# Designing a minibinder for a DUF2147 protein

The surface this binder covers is made of loops, strands and a short helical stretch, with greasy methionines and prolines set among polar side chains. It belongs to a DUF2147 domain-containing protein from Rhodobacterales, and the binder is a helical miniprotein of 76 residues. Every structure and binding effect here is a computed estimate, presumably reasonable but never measured.

Target sequence: MRKLILWGAMALGAGPVCALEDGVNGVWLQAQDGARIKIAAINVTGDAYDVQMQDDAFGEYFLSMRPFKCVEGPEMLWCHVPYPYEIKRDVSTEATDLEYDFLFLWKPAGSYGIDMWNGVYYELESDGNGLVGTLHEMDMNVLSVPPEDGNLRPLLPKHLEPGDPDSHWLPKLVIGPQSD

Starting binder: SKLRKLREEMKKEIEEIFEKYLELFKEGKMDLKEVIKKIFEPMKKLAEKFDNPDLFELIFMPILQRYMKKFEEAAQ

Computed backbone of the complex, before any changes:
Amino acid sequence: MRKLILWGAMALGAGPVCALEDGVNGVWLQAQDGARIKIAAINVTGDAYDVQMQDDAFGEYFLSMRPFKCVEGPEMLWCHVPYPYEIKRDVSTEATDLEYDFLFLWKPAGSYGIDMWNGVYYELESDGNGLVGTLHEMDMNVLSVPPEDGNLRPLLPKHLEPGDPDSHWLPKLVIGPQSD
Amino acid sequence: SKLRKLREEMKKEIEEIFEKYLELFKEGKMDLKEVIKKIFEPMKKLAEKFDNPDLFELIFMPILQRYMKKFEEAAQ
């Protein structure tokens, strides 16, 4: 198992704790009423992980130069934003790389255009045997400027504004063991 | 950096395509429905040229948002 024992003790009053177990964990978007949509699986091996997006959870929407992969709701689309810069997918000290793998934009169903102000960033915290991300609003335009060389984690708290969970379709991201 | 130079190239070429169609729209030679229908193929070929689809989308989207406002203003 990972060497998180030292970090676990620090997390009681300090930085983030990665509580993910080795092996395949599920990733769900969750509505306020508890309804879940599985959007990915991650395979955790020690301090590293791989991501496999759940293709059948997403529709393809030709709103741009490649299809947008969006989860469709009755009033909204929740569109995945793939992080395009170098990422190590390292969870030894913090969950930040996981947060970057699950960036979204929302848009109203049936409306034209895309508003980069409608960015969604799930800030992950430990929750039992997994992680729960709470929705923060982010202007995705910050990603249009590449980070400086060597800066692998350029998104900072100043880029995030906590969202009101009652005003968003999918205010939570849940990551944890896939109970059979 | 190489990524910042690539960004500037992408931005410039994307803007040139949008400006071409915005001018046709302003001159009354093409309505918005025609612009949407016709701009896709040149823009798709540009995206294929750069062969970096996730970066291209991130650079393209704020430009698209900005030009949608320009088309709306021109439509008044």

Each variant is made from the running best and compared with it. Edited residues always belong to the binder.

## Contacts across the three helices

Is Leu24 to Lys with Gln65 to Asp better, worse or equivalent? Worse, by prediction. Position 24, in helix 1, has no steady target contact either way. In helix 3, Gln65 grazes the target's Ile114 to Trp117 and Asn141, while Asp brushes only Ile114 and Trp117. The binder's Phe56 and Phe60 also leave the target's Met65. Losing that greasy packing may outweigh new contacts elsewhere, though neither edit can be singled out.

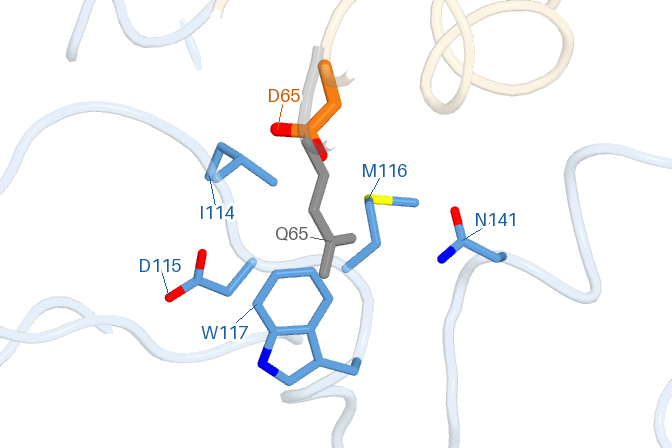
Gln65 to Asp, with the old side chain gray, the new one orange, and the target's Ile114 to Trp117 and Asn141 blue. In every panel, a dashed line is a polar contact in that particular model; only those that persist from model to model count as bonds in the text.

Weaker or stronger: the binder with Ser1 to Arg and Arg7 to Glu? Predicted weaker, with no reliable placement on the target. Ser1, at the chain's tip, only skims the target's Asp149. Arg7, in helix 1, hydrogen-bonds to the backbone of the target's Ser144 and lies along Ser144 to Pro146. Glutamate cannot donate that bond, which may contribute.

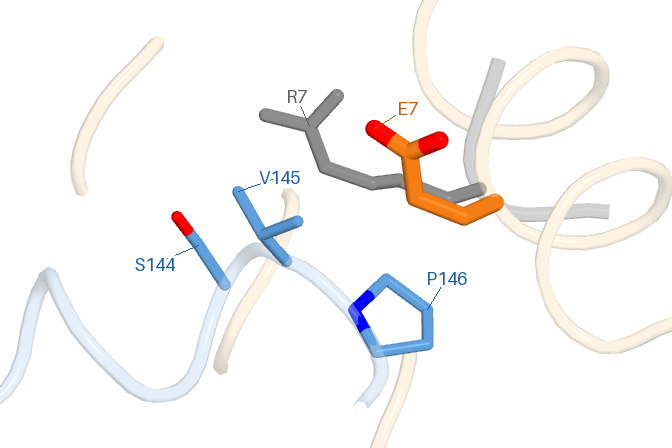
Arg7 to Glu beside the target's Ser144, Val145 and Pro146.

Imagine the running best with Leu3 to Ser and Phe40 to Tyr: how would its affinity compare? It is expected to be lower, and the binding position becomes uncertain. Leu3, in helix 1, rests on the target's Tyr85 and Pro146, and Phe40, in helix 2, on its Met65. Both edits add polarity at hydrophobic contacts, so either could be responsible.

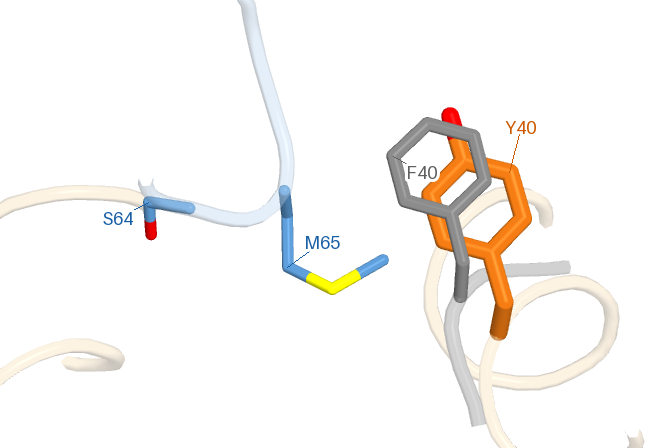
Phe40 to Tyr near the target's Ser64 and Met65.

Does Asp54 to Tyr with Pro62 to Gly compromise binding? Yes, in the prediction, which finds no convincing fit. In helix 3, Asp54 forms a salt bridge with the target's Arg66 and touches Pro82, while Pro62 meets the target's Asn141. A bulky ring might crowd the first site, or flexible glycine might loosen the helix.

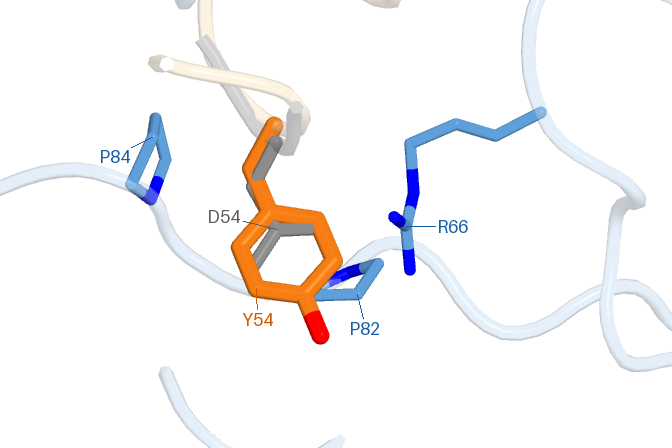
Asp54 to Tyr among the target's Arg66, Pro82 and Pro84.

## Around the target's Pro82 to Tyr85 and Leu143 to Pro146

Does Ile59 to Ser make a better, worse or equivalent binder? A far worse one is predicted, with no settled pose. Ile59, in helix 3, hardly reaches the target's Ser144, so its contacts do not explain the drop. It may instead support the binder's own fold.

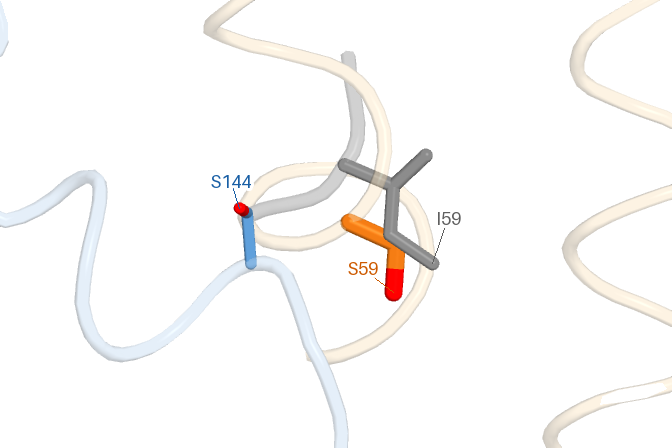
Ile59 to Ser near the target's Ser144.

Is binding weaker or stronger with Arg4 to Phe? Neither, as modelled. Arg4, in helix 1, lies against the target's Pro146 and hydrogen-bonds to its backbone. Phenylalanine merely brushes Val145 and Pro146, so that bond appears dispensable.

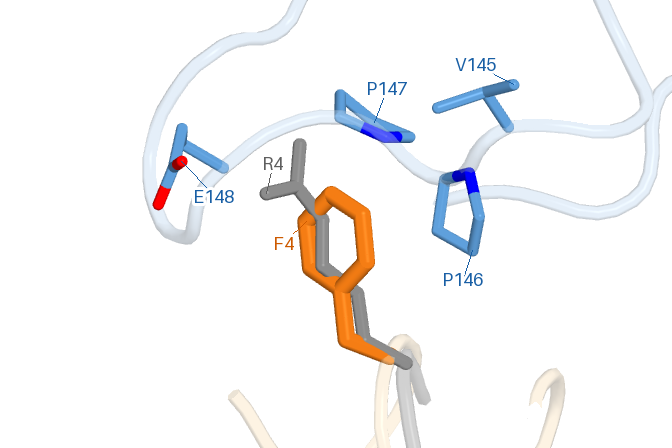
Arg4 to Phe alongside the target's Val145 to Glu148.

Suppose only Leu58 to Asn is applied: what happens to affinity? The predicted affinity falls steeply, and the binder cannot be placed with confidence. Leu58, in helix 3, nestles against the target's Pro84 and Leu143. Asparagine is similar in size but polar, and these hydrocarbon side chains offer its amide no partner, which probably explains the loss.

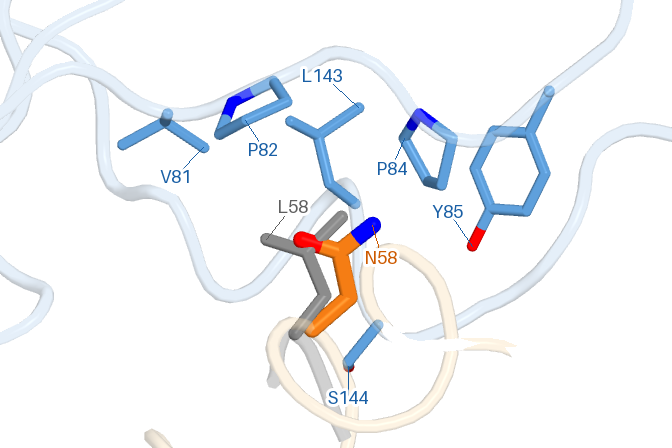
Leu58 to Asn, laid onto the earlier design's pose, near the target's Pro84 and Leu143.

Is binding compromised by Arg7 to Lys? No, it is predicted to stay intact. Lysine keeps the hydrogen bond to the backbone of the target's Ser144 and the contact with Pro146, giving up packing on Ser144 and Val145. One long, positive donor seems able to replace another.

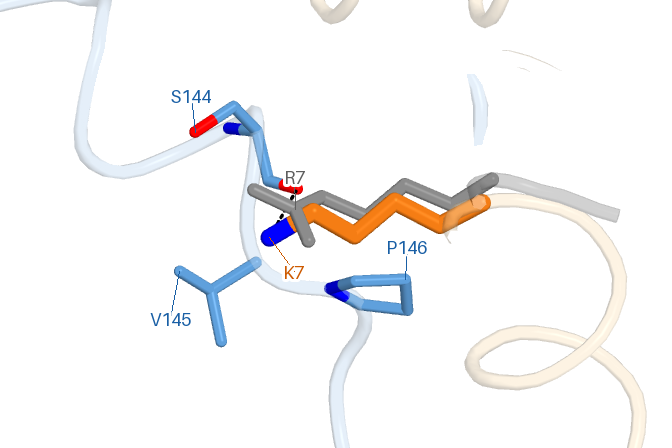
Arg7 to Lys beside the target's Ser144 to Pro146.

How does Asp54 to Val rate: better, worse or equivalent? Equivalent, by computation. Valine still meets the target's Pro82 but cannot form the salt bridge with Arg66, and the binder's Met61 slips off the target's Ile114. The charge pair seems to add little, perhaps because water competes for both partners.

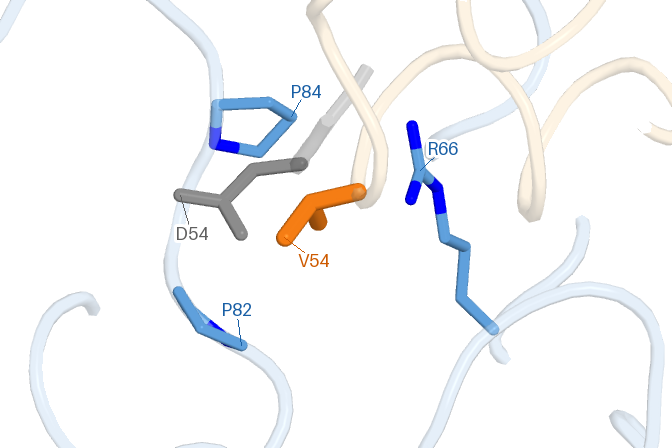
Asp54 to Val among the target's Arg66, Pro82 and Pro84.

Weaker or stronger with Leu58 to Arg? Much weaker in the prediction, with no dependable pose. A long, charged side chain replaces the leucine that meets the target's Pro84 and Leu143. Together with the asparagine result, this suggests that the site needs a nonpolar residue.

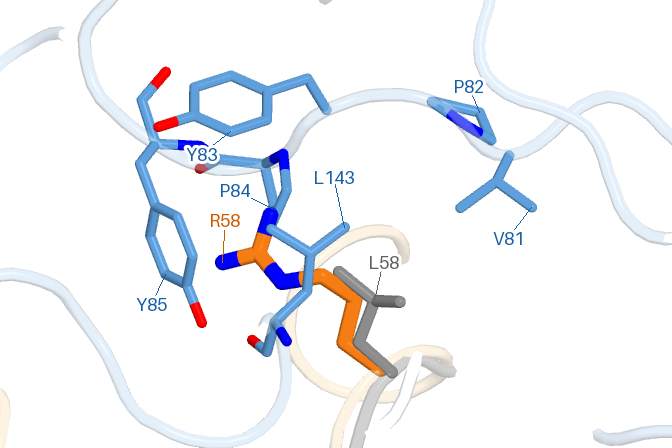
Leu58 to Arg, laid onto the earlier design's pose, near the target's Val81 to Tyr85 and Leu143.

## Helices 2 and 3 on the target

Picture the binder with Arg7 to Tyr and Phe40 to Gln: how does its affinity compare? Predicted affinity is higher, and this variant becomes the running best. The binder shifts. Tyr7 makes no lasting contact where arginine held the target's Ser144 to Pro146, and Leu3 and Arg4 leave Pro146 too. Position 40 moves from the target's Met65 to its Phe62, while the binder's Ile36, Lys44 and Leu64 gain the target's Tyr112, Pro67 and Ser64, respectively. Closer engagement of helix 2 plausibly repays the losses, but the credit belongs to the pair of edits.

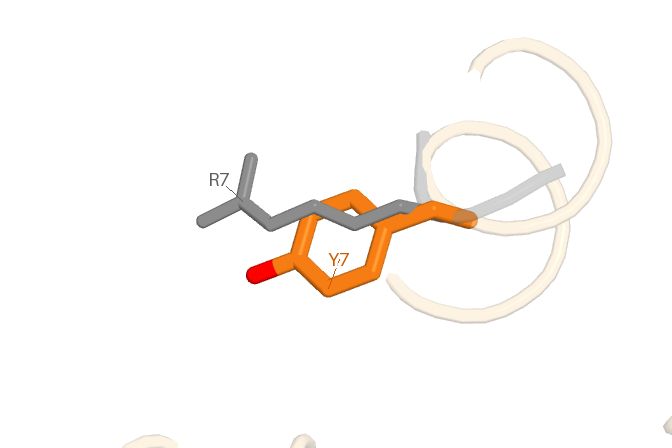
Arg7 to Tyr, with the old binder laid onto the new pose and no target residue close enough to draw.

Does Leu58 to Asn with Leu64 to Ile compromise binding? Yes, severely, according to the prediction, and no clear pose emerges. Leu58 still sits on the target's Pro84 and Leu143 in the running best, with a backbone hydrogen bond to Ser144. Leu64, further along helix 3, covers the target's Ser64 and Met65. Asn58 alone was very costly earlier, so it is the likelier cause, and the effect of Ile64 remains unknown.

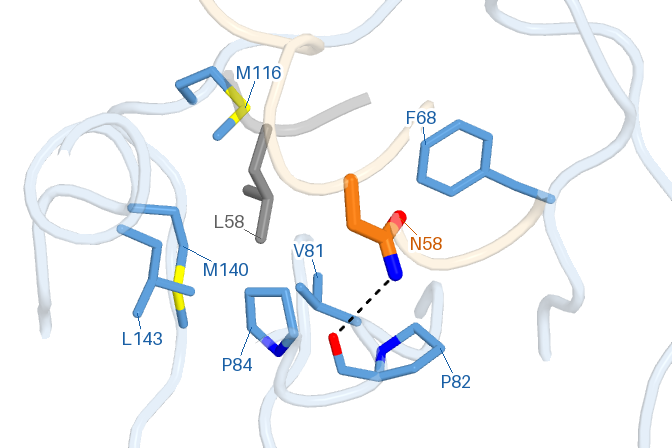
Leu58 to Asn among target residues including Phe68, Pro84, Met116 and Leu143.

Better, worse or equivalent: Ile39 to Ala with Phe56 to Leu? The modelled binding is equivalent. In helix 2, alanine gives up a faint touch on the target's Tyr112. In helix 3, leucine keeps phenylalanine's contact with the target's Met65. The binder shifts, losing helix 2 contacts with Tyr112, Phe62 and Pro67 but gaining helix 1 contacts with Tyr85, Val145 and Pro146. The exchange seems to balance, and the running best stays.

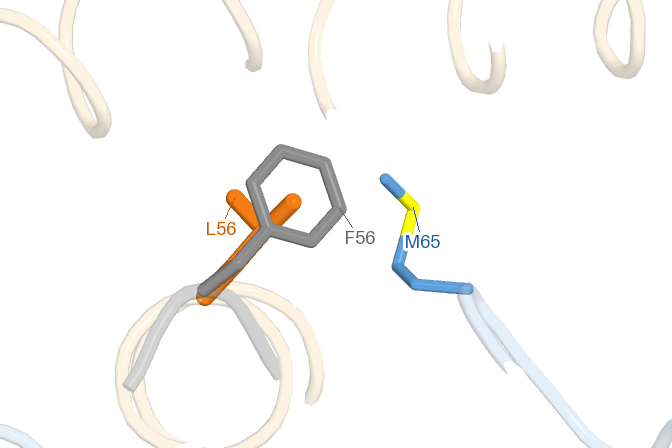
Phe56 to Leu against the target's Met65.

## Around the target's Glu60 to Pro67

Does Met61 to Asn make binding weaker or stronger? Stronger, by prediction, and the edit is carried forward. Met61, in helix 3, lies on the target's Ile114 and Met116. Asparagine lets go of Ile114, keeps Met116 and hydrogen-bonds to the target's Ser64. The amide has a polar partner here, which probably explains why it suits position 61 so much better than position 58.

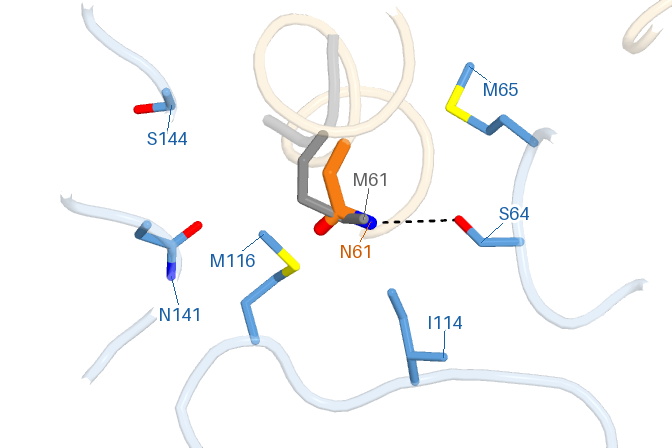
Met61 to Asn near the target's Ser64, Ile114 and Met116.

If the running best takes Ala47 to Tyr and Pro62 to Phe, how does affinity compare? It is computed to be far lower. Ala47, in helix 2, only grazes the target's Met65, and Pro62 by now has no steady contact. Tyr47 reaches the target's Arg66, and Phe62 reaches its Asn141 and Ser144. However, the binder shifts toward helix 1 contacts: Ile36 and Gln40 lose their partners, and Glu57 loses its hydrogen bond to the backbone of the target's Met65. Either ring may be pushing the binder out of place.

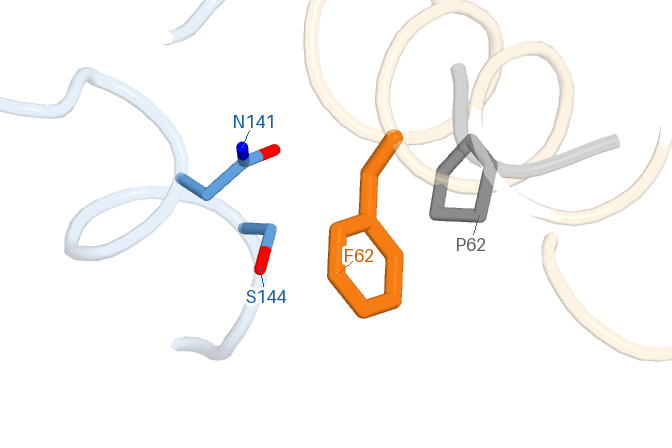
Pro62 to Phe beside the target's Asn141 and Ser144.

Does Asp54 to Thr compromise binding? No, it is predicted to strengthen it, and this becomes the running best. Threonine trades the salt bridge with the target's Arg66 for packing on Val81 and Pro84 and a hydrogen bond to the backbone of Pro82. The binder's Phe18 and Met43 gain the target's Met65 and Phe62, and Lys44 pairs with the target's Glu60, although Glu57, Leu58 and Phe60 lose some packing. Similarly shaped valine was neutral, so the hydroxyl may be what helps, but valine was tried in an earlier design.

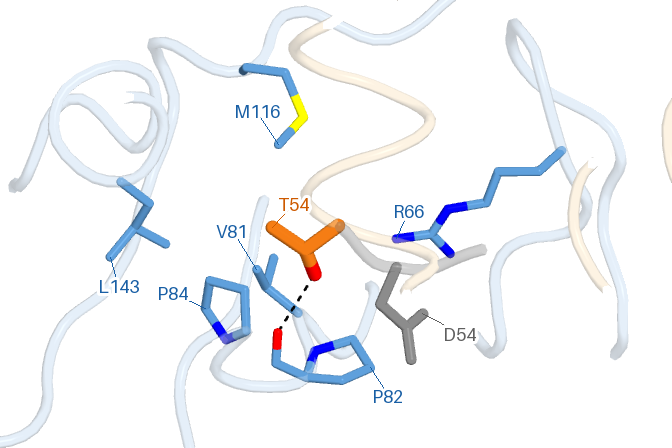
Asp54 to Thr near the target's Arg66, Val81, Pro82 and Pro84.

Is Gln40 to Trp with Lys44 to Arg better, worse or equivalent? Far worse, as predicted. Position 40 moves from the target's Phe62 to its Met65. Lys44's salt bridge with the target's Glu60 and packing on Pro67 give way to a glancing touch on Met65. The binder shifts, regaining contacts near its N-terminus while Ile14 and Phe18 leave Met65 and Ile36 leaves Tyr112. Arginine keeps the charge, so added bulk at either position is a plausible cause.

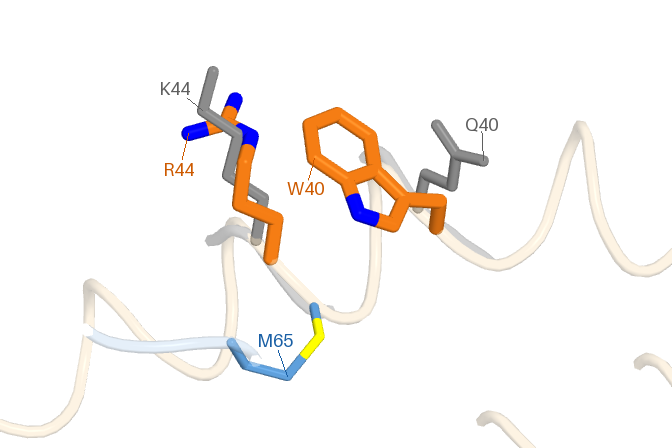
Gln40 to Trp and Lys44 to Arg near the target's Met65, with the old binder laid onto the new pose.

## What this target wants

The best design carries Arg7 to Tyr, Phe40 to Gln, Met61 to Asn and Asp54 to Thr. It is predicted to bind far better than the starting binder, with a confidently modelled interface.

Final binder: SKLRKLYEEMKKEIEEIFEKYLELFKEGKMDLKEVIKKIQEPMKKLAEKFDNPTLFELIFNPILQRYMKKFEEAAQ

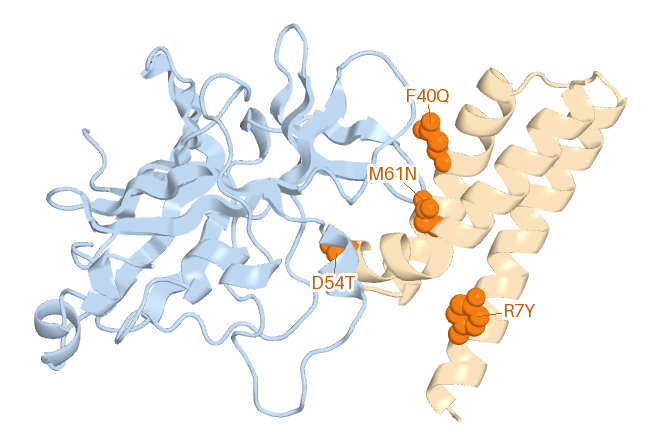
The final complex, with the target pale blue, the binder pale orange and the side chains that differ from the start as orange spheres.

The predictions favor a hydrophobic center on the binder. Leu58 meets the target's Met116 and Leu143, and Leu55 its Pro84 and Tyr85. Ile14, Phe18, Met43, Phe56 and Leu64 surround the target's Met65.

They favor polar side chains that have a partner: small Thr54 for the backbone of the target's Pro82, Glu57 and Asn61 for its Ser64, and Lys44 for its Glu60. Helix 2 also rests Gln40 on the target's Phe62 and Ile36 on its Tyr112. Contacts from the start of helix 1 and the salt bridge from position 54 appear expendable.

The predictions argue against polar or charged side chains at position 58 and serine at position 59. They also caution against bulkier residues at positions 40, 44, 47 and 62, although those were tried only in paired edits.